The target is the aspartate carbamoyltransferase regulatory chain from Thermoplasma acidophilum.

Target sequence: MEKTLRISKIRDGTVIDHVPSGKGIRVIGVLGVHEDVNYTVSLAIHVPSNKMGFKDVIKIENRFLDRNELDMISLIAPNATISIIKNYEISEKFQVELPSRLIGVLKCKNQNCITNTREPVESEFEIVSKHPLVIRCVYCERTMGEKDIFT

Starting minibinder, the first template: MKQYRYVIKIRWPKDAEPSALIVVYEDGQGIATLRAGNADEIIAQLREQIANPDVQEIFREELRRLLELIKRKQAAVEELRRRQ

Predicted starting complex, target first:
């Protein structure tokens, strides 16, 4: 019988499973945990996975993700599984889905883009490629890769 | 062959320095618990682990990314304190 790594159970929150090994901190960074949000995050790095060989696993206590956050996760971990935990039990479980368009989640790297002005225009990108990750601004048509997206 | 793994628990307060608990596993057995009560202590612990030649590169790279996040939080907290 295999023993799993000792990771504390959470009462309420979100588990992000099946993150590619080495990408867990990038997911945490995208979710803004380093900025202004008051919660506890646990990261298990390089866990064995039948599905992926190795994975990272993230547990966030007392936090549930919105659509924009799920979209950002899908860019880093397109096969990630989200488990919503309530009262120590899985309330909901689903895989992230990469959207056809990314709206209002990223800033365009072109400082002169209309979406970076005072005009009420949200950023919008289309996915050009998944591997390597390349997205294109629908307004100024500039492309952005991993380096541009995850600074 | 021995395999090191990390479980890292971070408290991320709004407008205050983070704290962390870093549990080091060797072949599935918890061999160390590293406690850090502020950003400087987290940075010191991460640097020690990054400098350890027995740590696999996959973990070293991820610890470096965490180091950068902690530095950003520390700078943000310092800036906020200066304005108050």

Every structure below, and every gain, loss or neutral effect, is a computational estimate rather than a measurement.

## Round 1: I58E

In the I58E variant, predicted recognition of the target is probably poorer. I58, in the binder's second helix, rests against target G22 and H46. Glutamate replaces that packing with a hydrogen bond to H46, which may not repay the lost nonpolar contact.

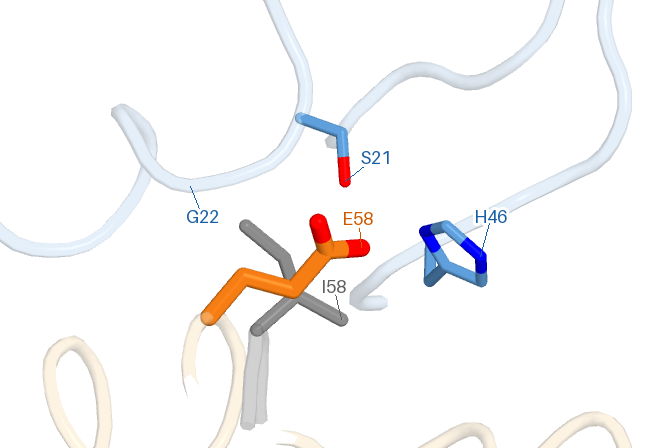
I58E, with the old side chain in gray, the new in orange, and target S21, G22 and H46 in blue. The close-ups each come from a single predicted structure, whose polar contacts are dashed; the text follows the consensus of the predictions, so the two can differ.

## Round 2: R65E and L69M

With R65E and L69M assessed together, the binder is predicted to underperform the template. In helix 2, E65 turns a like-charge pairing with target R26 into a salt bridge, while M69 leaves target I25 for H34. Binder K9 loses its salt bridge to target E61. Better local charge matching apparently cannot offset the other changes.

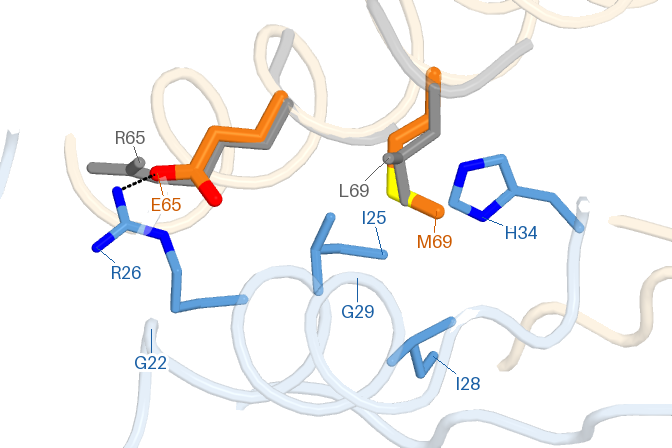
R65E and L69M beside target I25, R26, G29 and H34.

## Round 3: K14N and Y25Q

According to the structural model, K14N with Y25Q leaves binding essentially unaffected. Binder loop residue N14 gains hydrogen bonds to target D36 and N38, but Q25, on strand 2, gives up the tyrosine's hold on target R6. Gains and losses may cancel.

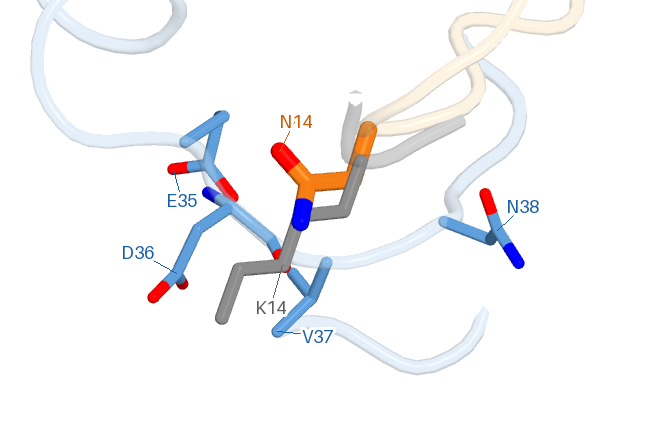
K14N beside target D36, V37 and N38.

## Round 4: W12F and E62L

Predicted affinity after W12F and E62L is about unchanged. On binder strand 1, F12 keeps its backbone bond to target Y39 and adds packing against Y39 and V41. In helix 2, L62 retains contact with target G22, I25 and I45 but cannot hydrogen-bond to the backbone of G24 and I25. Those bonds seem dispensable in this combination.

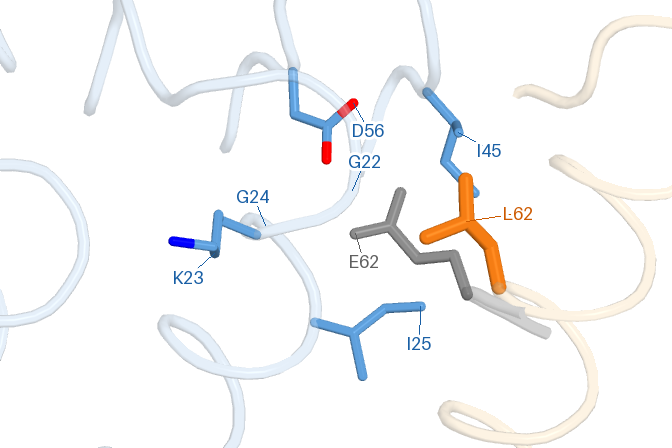
E62L among target G22, G24, I25 and I45.

## Round 5: K73S

K73S, applied to the template, yields a much looser binder in the prediction. K73, in helix 2, only grazes target E35, yet with serine the binder can no longer be placed reliably on the target. The contacts do not explain so large an effect.

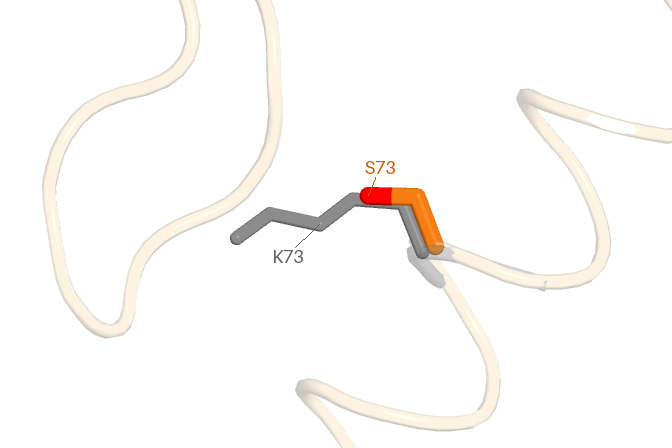
K73S, with the old binder laid onto the new pose and no target residue near enough to draw.

## Round 6: L69V

Computed scoring of L69V suggests that binding is probably poorer. From helix 2, leucine reaches target I25 and G29, whereas the shorter valine scarcely meets them. The backbone bond between binder Y6 and target I45 also disappears. Valine's short reach and weak helix preference could both contribute.

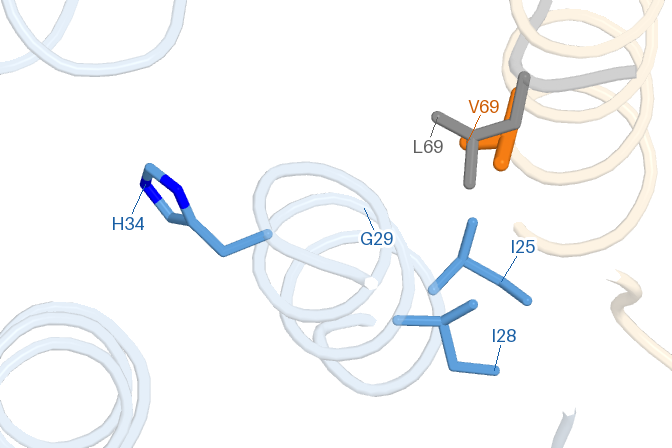
L69V facing target I25, I28 and G29.

## Round 7: E62W

In the E62W variant, predicted recognition is far poorer. Tryptophan extends the packing to target G24 and L43 but forfeits glutamate's hydrogen bonds, and binder K9 and K14 lose contacts. Since leucine also lacks those bonds in round 4, the bulky ring is the likelier problem.

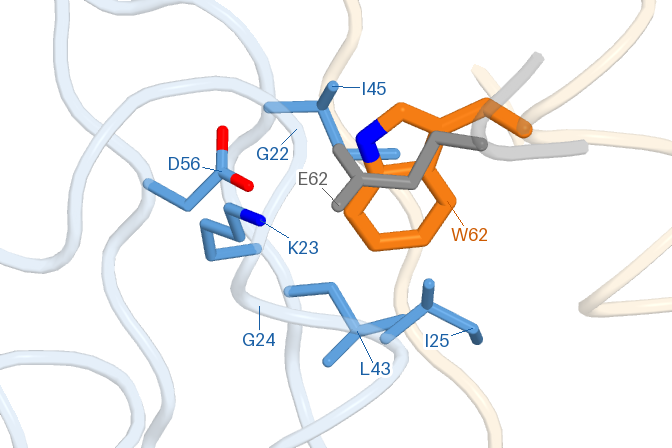
E62W among target G22, G24, I25, L43 and I45.

## Round 8: V7S and E62Y

Assessed with V7S and E62Y, the binder is predicted to perform like the template. On strand 1, S7 trades packing against target A44 for a hydrogen bond to the H46 backbone, while binder Y62 bonds to target G22 and D56. The binder shifts, however, losing backbone bonds to target L43 and I45, which may cancel the gains.

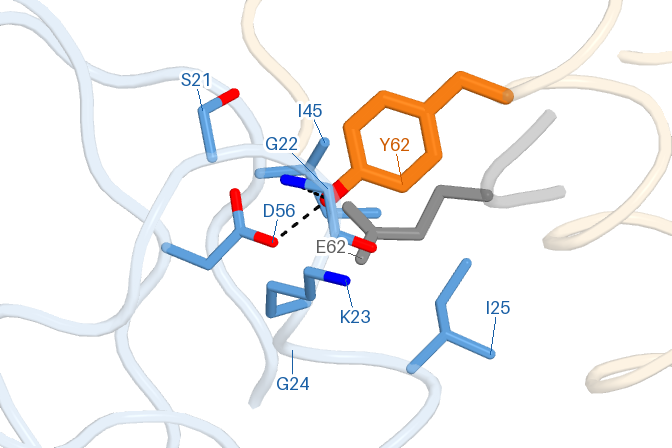
E62Y near target G22, I25, I45 and D56.

## Round 9: L66M

According to the structural model, L66M decreases binding. This helix 2 residue keeps its contact with target I25 and now reaches L43, but binder L69 separates from target I25 and G29. The longer side chain may gain its contact at its neighbor's expense.

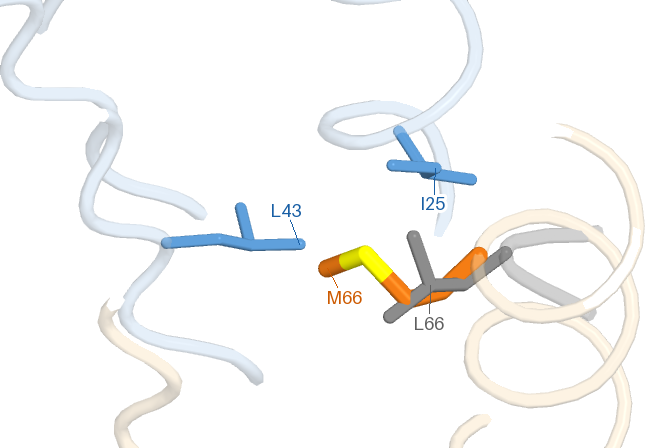
L66M beside target I25 and L43.

## Round 10: R5T and Y6F

Predicted affinity after R5T and Y6F is improved, and this variant becomes the template. On strand 1, T5 preserves the hydrogen bond to the target H46 backbone and packs against target L5 instead of P48. Binder F6 adds side-chain contact with target I45 to the existing backbone bond. Threonine's preference for strands and the added nonpolar contact are plausible causes, though neither mutation is tested alone.

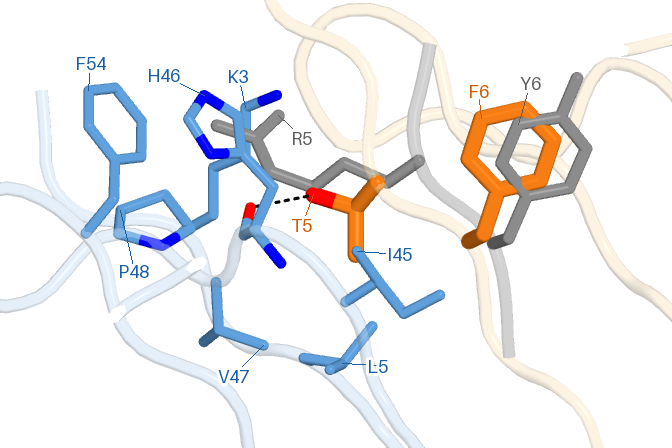
R5T and Y6F alongside target L5, I45, H46 and P48.

## Round 11: W12F, K14P and R65E

W12F, K14P and R65E, applied together, are predicted to yield a looser binder. F12 adds packing against target Y39 and V41, P14 exchanges target V37 for N38, and E65 again pairs with target R26. Further along the interface, binder T5 loses its hydrogen bond to target H46 and binder V7 leaves target A44, possibly outweighing those gains.

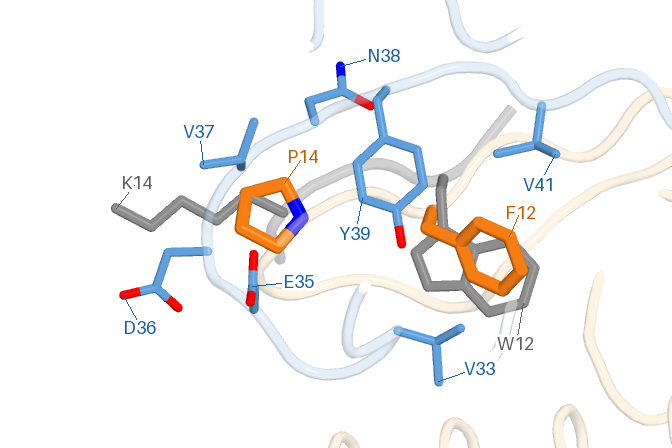
W12F and K14P near target V33, D36, N38, Y39 and V41.

## Round 12: F6I

Computed scoring of F6I suggests better binding, so the mutation is carried forward. I6 keeps the backbone bond to target I45 but loses the ring's packing. The gains lie elsewhere: binder T5, L69 and K73 meet target H46, I28 and V33, respectively. A beta-branched residue suits a strand and may help seat the whole binder.

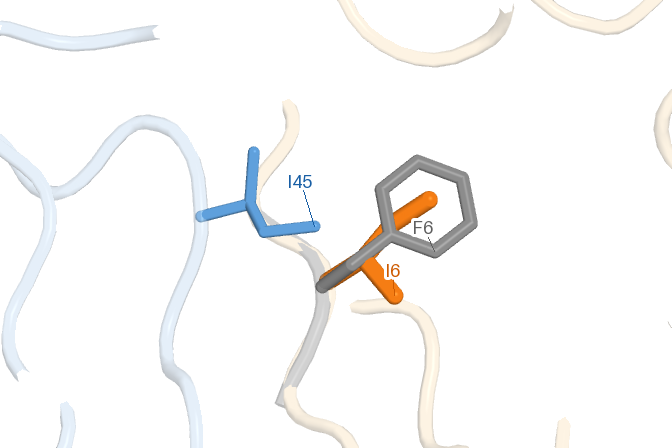
F6I opposite target I45.

## Round 13: I6Y, V23Y and L69M

In the variant with I6Y, V23Y and L69M, predicted recognition is poorer. Y6 maintains the backbone pairing, and Y23 reaches from strand 2 to target R6, where valine has no lasting contact. M69 abandons target I25 and G29 and picks up H34. This echoes round 2, although neither round isolates the methionine.

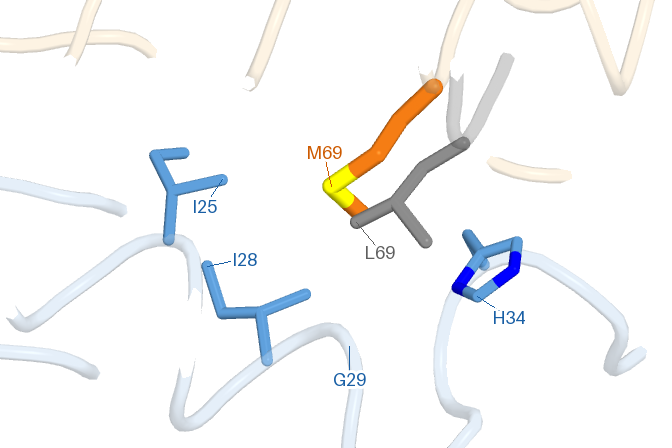
L69M near target I25, I28, G29 and H34.

## Round 14: K14R, Y25L and I58Y

Assessed with K14R, Y25L and I58Y, the binder is expected to underperform the template. R14 hydrogen-bonds to target D36 and N38, and Y58 leans on target H46. However, L25 only brushes target L5, which binder T5 also releases, and binder L69 leaves target I28 and G29. The lost hydrophobic packing may matter more than the new bonds.

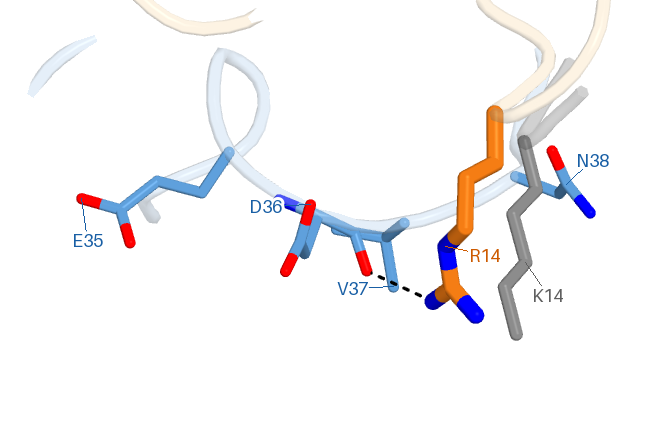
K14R beside target D36, V37 and N38.

## Round 15: V23Y

According to the structural model, V23Y alone greatly decreases binding. Tyrosine again adds contact with target R6, but binder T5, K14 and F59 lose packing against target H46, D36 and I45, respectively. The larger ring may disturb how this template sits.

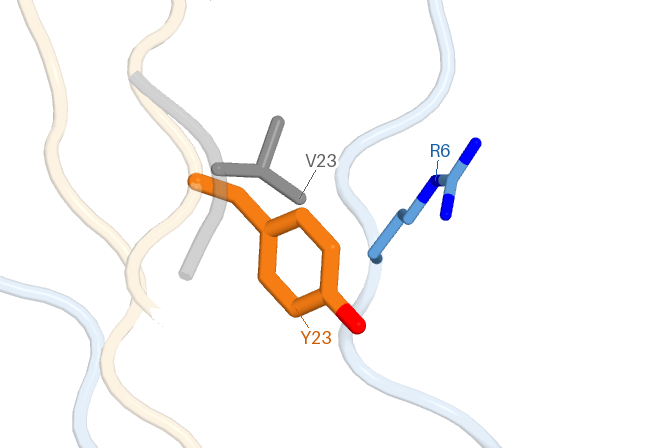
V23Y next to target R6.

## Round 16: I6Y, V23Y and F59V

Predicted affinity after I6Y, V23Y and F59V is improved, and all three enter the template. Y6 adds packing against target I45, Y23 meets target R6, and V59, in helix 2, preserves phenylalanine's contacts with target I45 and H46. Rounds 13 and 15 both combine Y23 with F59, so the smaller valine may make room for added aromatic bulk. F59V is never tested alone, so the credit belongs to the combination.

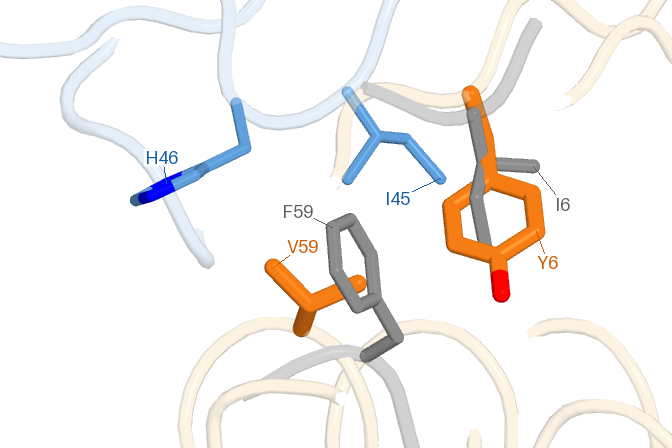
I6Y and F59V beside target I45 and H46.

## Round 17: I10Y, P13T and L66V

I10Y, P13T and L66V, applied together, yield a binder modelled as equivalent to the template. On strand 1, Y10 keeps its backbone bond to target V41 and adds contact with Y39. Binder loop position 13 still only skims target N38, and V66 still meets target I25. The preserved contacts probably explain the tolerance.

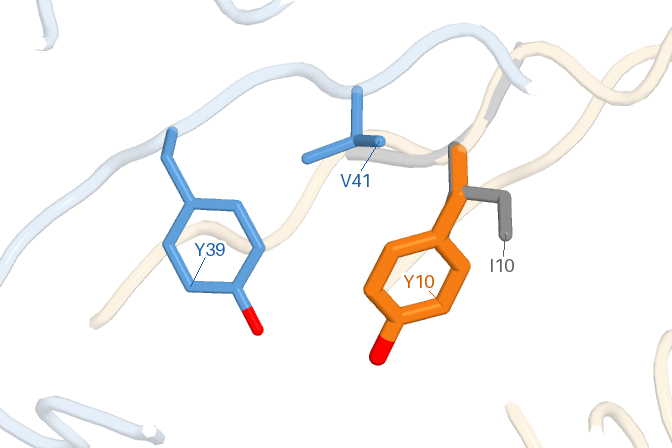
I10Y alongside target Y39 and V41.

## Round 18: K9H and R65I

Computed scoring of K9H with R65I suggests essentially unchanged binding. On strand 1, H9 exchanges packing against target T40 for contact with S8 and hydrogen bonds to R6 and S42. Binder I65 stays against target I25 and removes the like charge near target R26, yet the pair brings no evident net benefit.

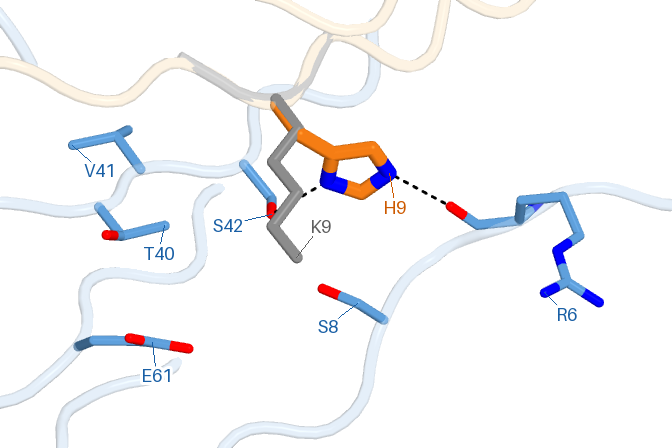
K9H among target R6, S8, T40 and S42.

## Round 19: Q3N and E62N

In the variant with Q3N and E62N, predicted recognition is intact, and the template stands. Binder loop residue N3 reproduces glutamine's contacts with target H46 and F54. N62 replaces a like-charge pairing with target D56 by a hydrogen bond but loses bonds to target G22 and G24, apparently an even exchange.

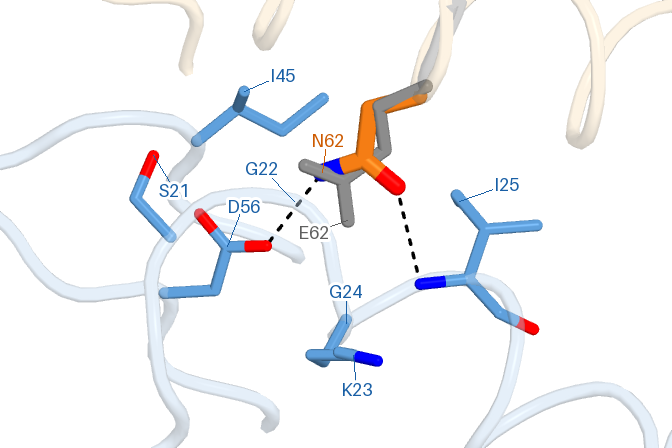
E62N near target G22, G24, I25 and D56.

## What the target wants

The best design is that of round 16, predicted to bind far better than the start through a confidently modelled interface. Because position 6 returns to tyrosine, its net mutations are R5T, V23Y and F59V.

Final sequence: MKQYTYVIKIRWPKDAEPSALIYVYEDGQGIATLRAGNADEIIAQLREQIANPDVQEIVREELRRLLELIKRKQAAVEELRRRQ

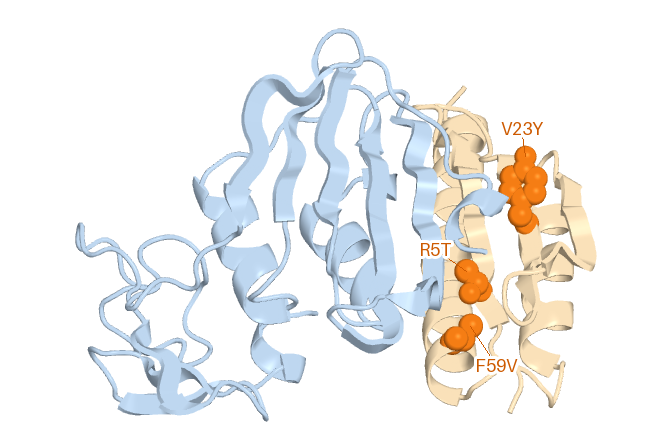
The final complex, with the target in pale blue, the binder in pale orange and side chains that differ from the start as orange spheres.

The predictions favor a binder strand whose positions 6, 8, 10 and 12 pair through the backbone with target I45, L43, V41 and Y39. These bonds accommodate several hydrophobic or aromatic side chains. The higher-ranked designs also carry threonine at 5, against target L5 and H46.

On binder helix 2, the predictions favor side chains at 62, 65, 66 and 69 that surround target I25, with leucine preferred at 69 and leucine or, in combination, valine at 66. Glutamate at 62 bonds to the target backbone, though leucine, tyrosine and asparagine are tolerated alongside other mutations. Binder K73 is best retained, as probably is I58.

The predictions disfavor tryptophan at 62 and methionine at 66, and no variant with a salt bridge from 65 to target R26 comes out ahead. Tyrosine at binder position 23 is favored only together with Y6 and V59, so a new contact is best judged by what the rest of the interface must give up to make it.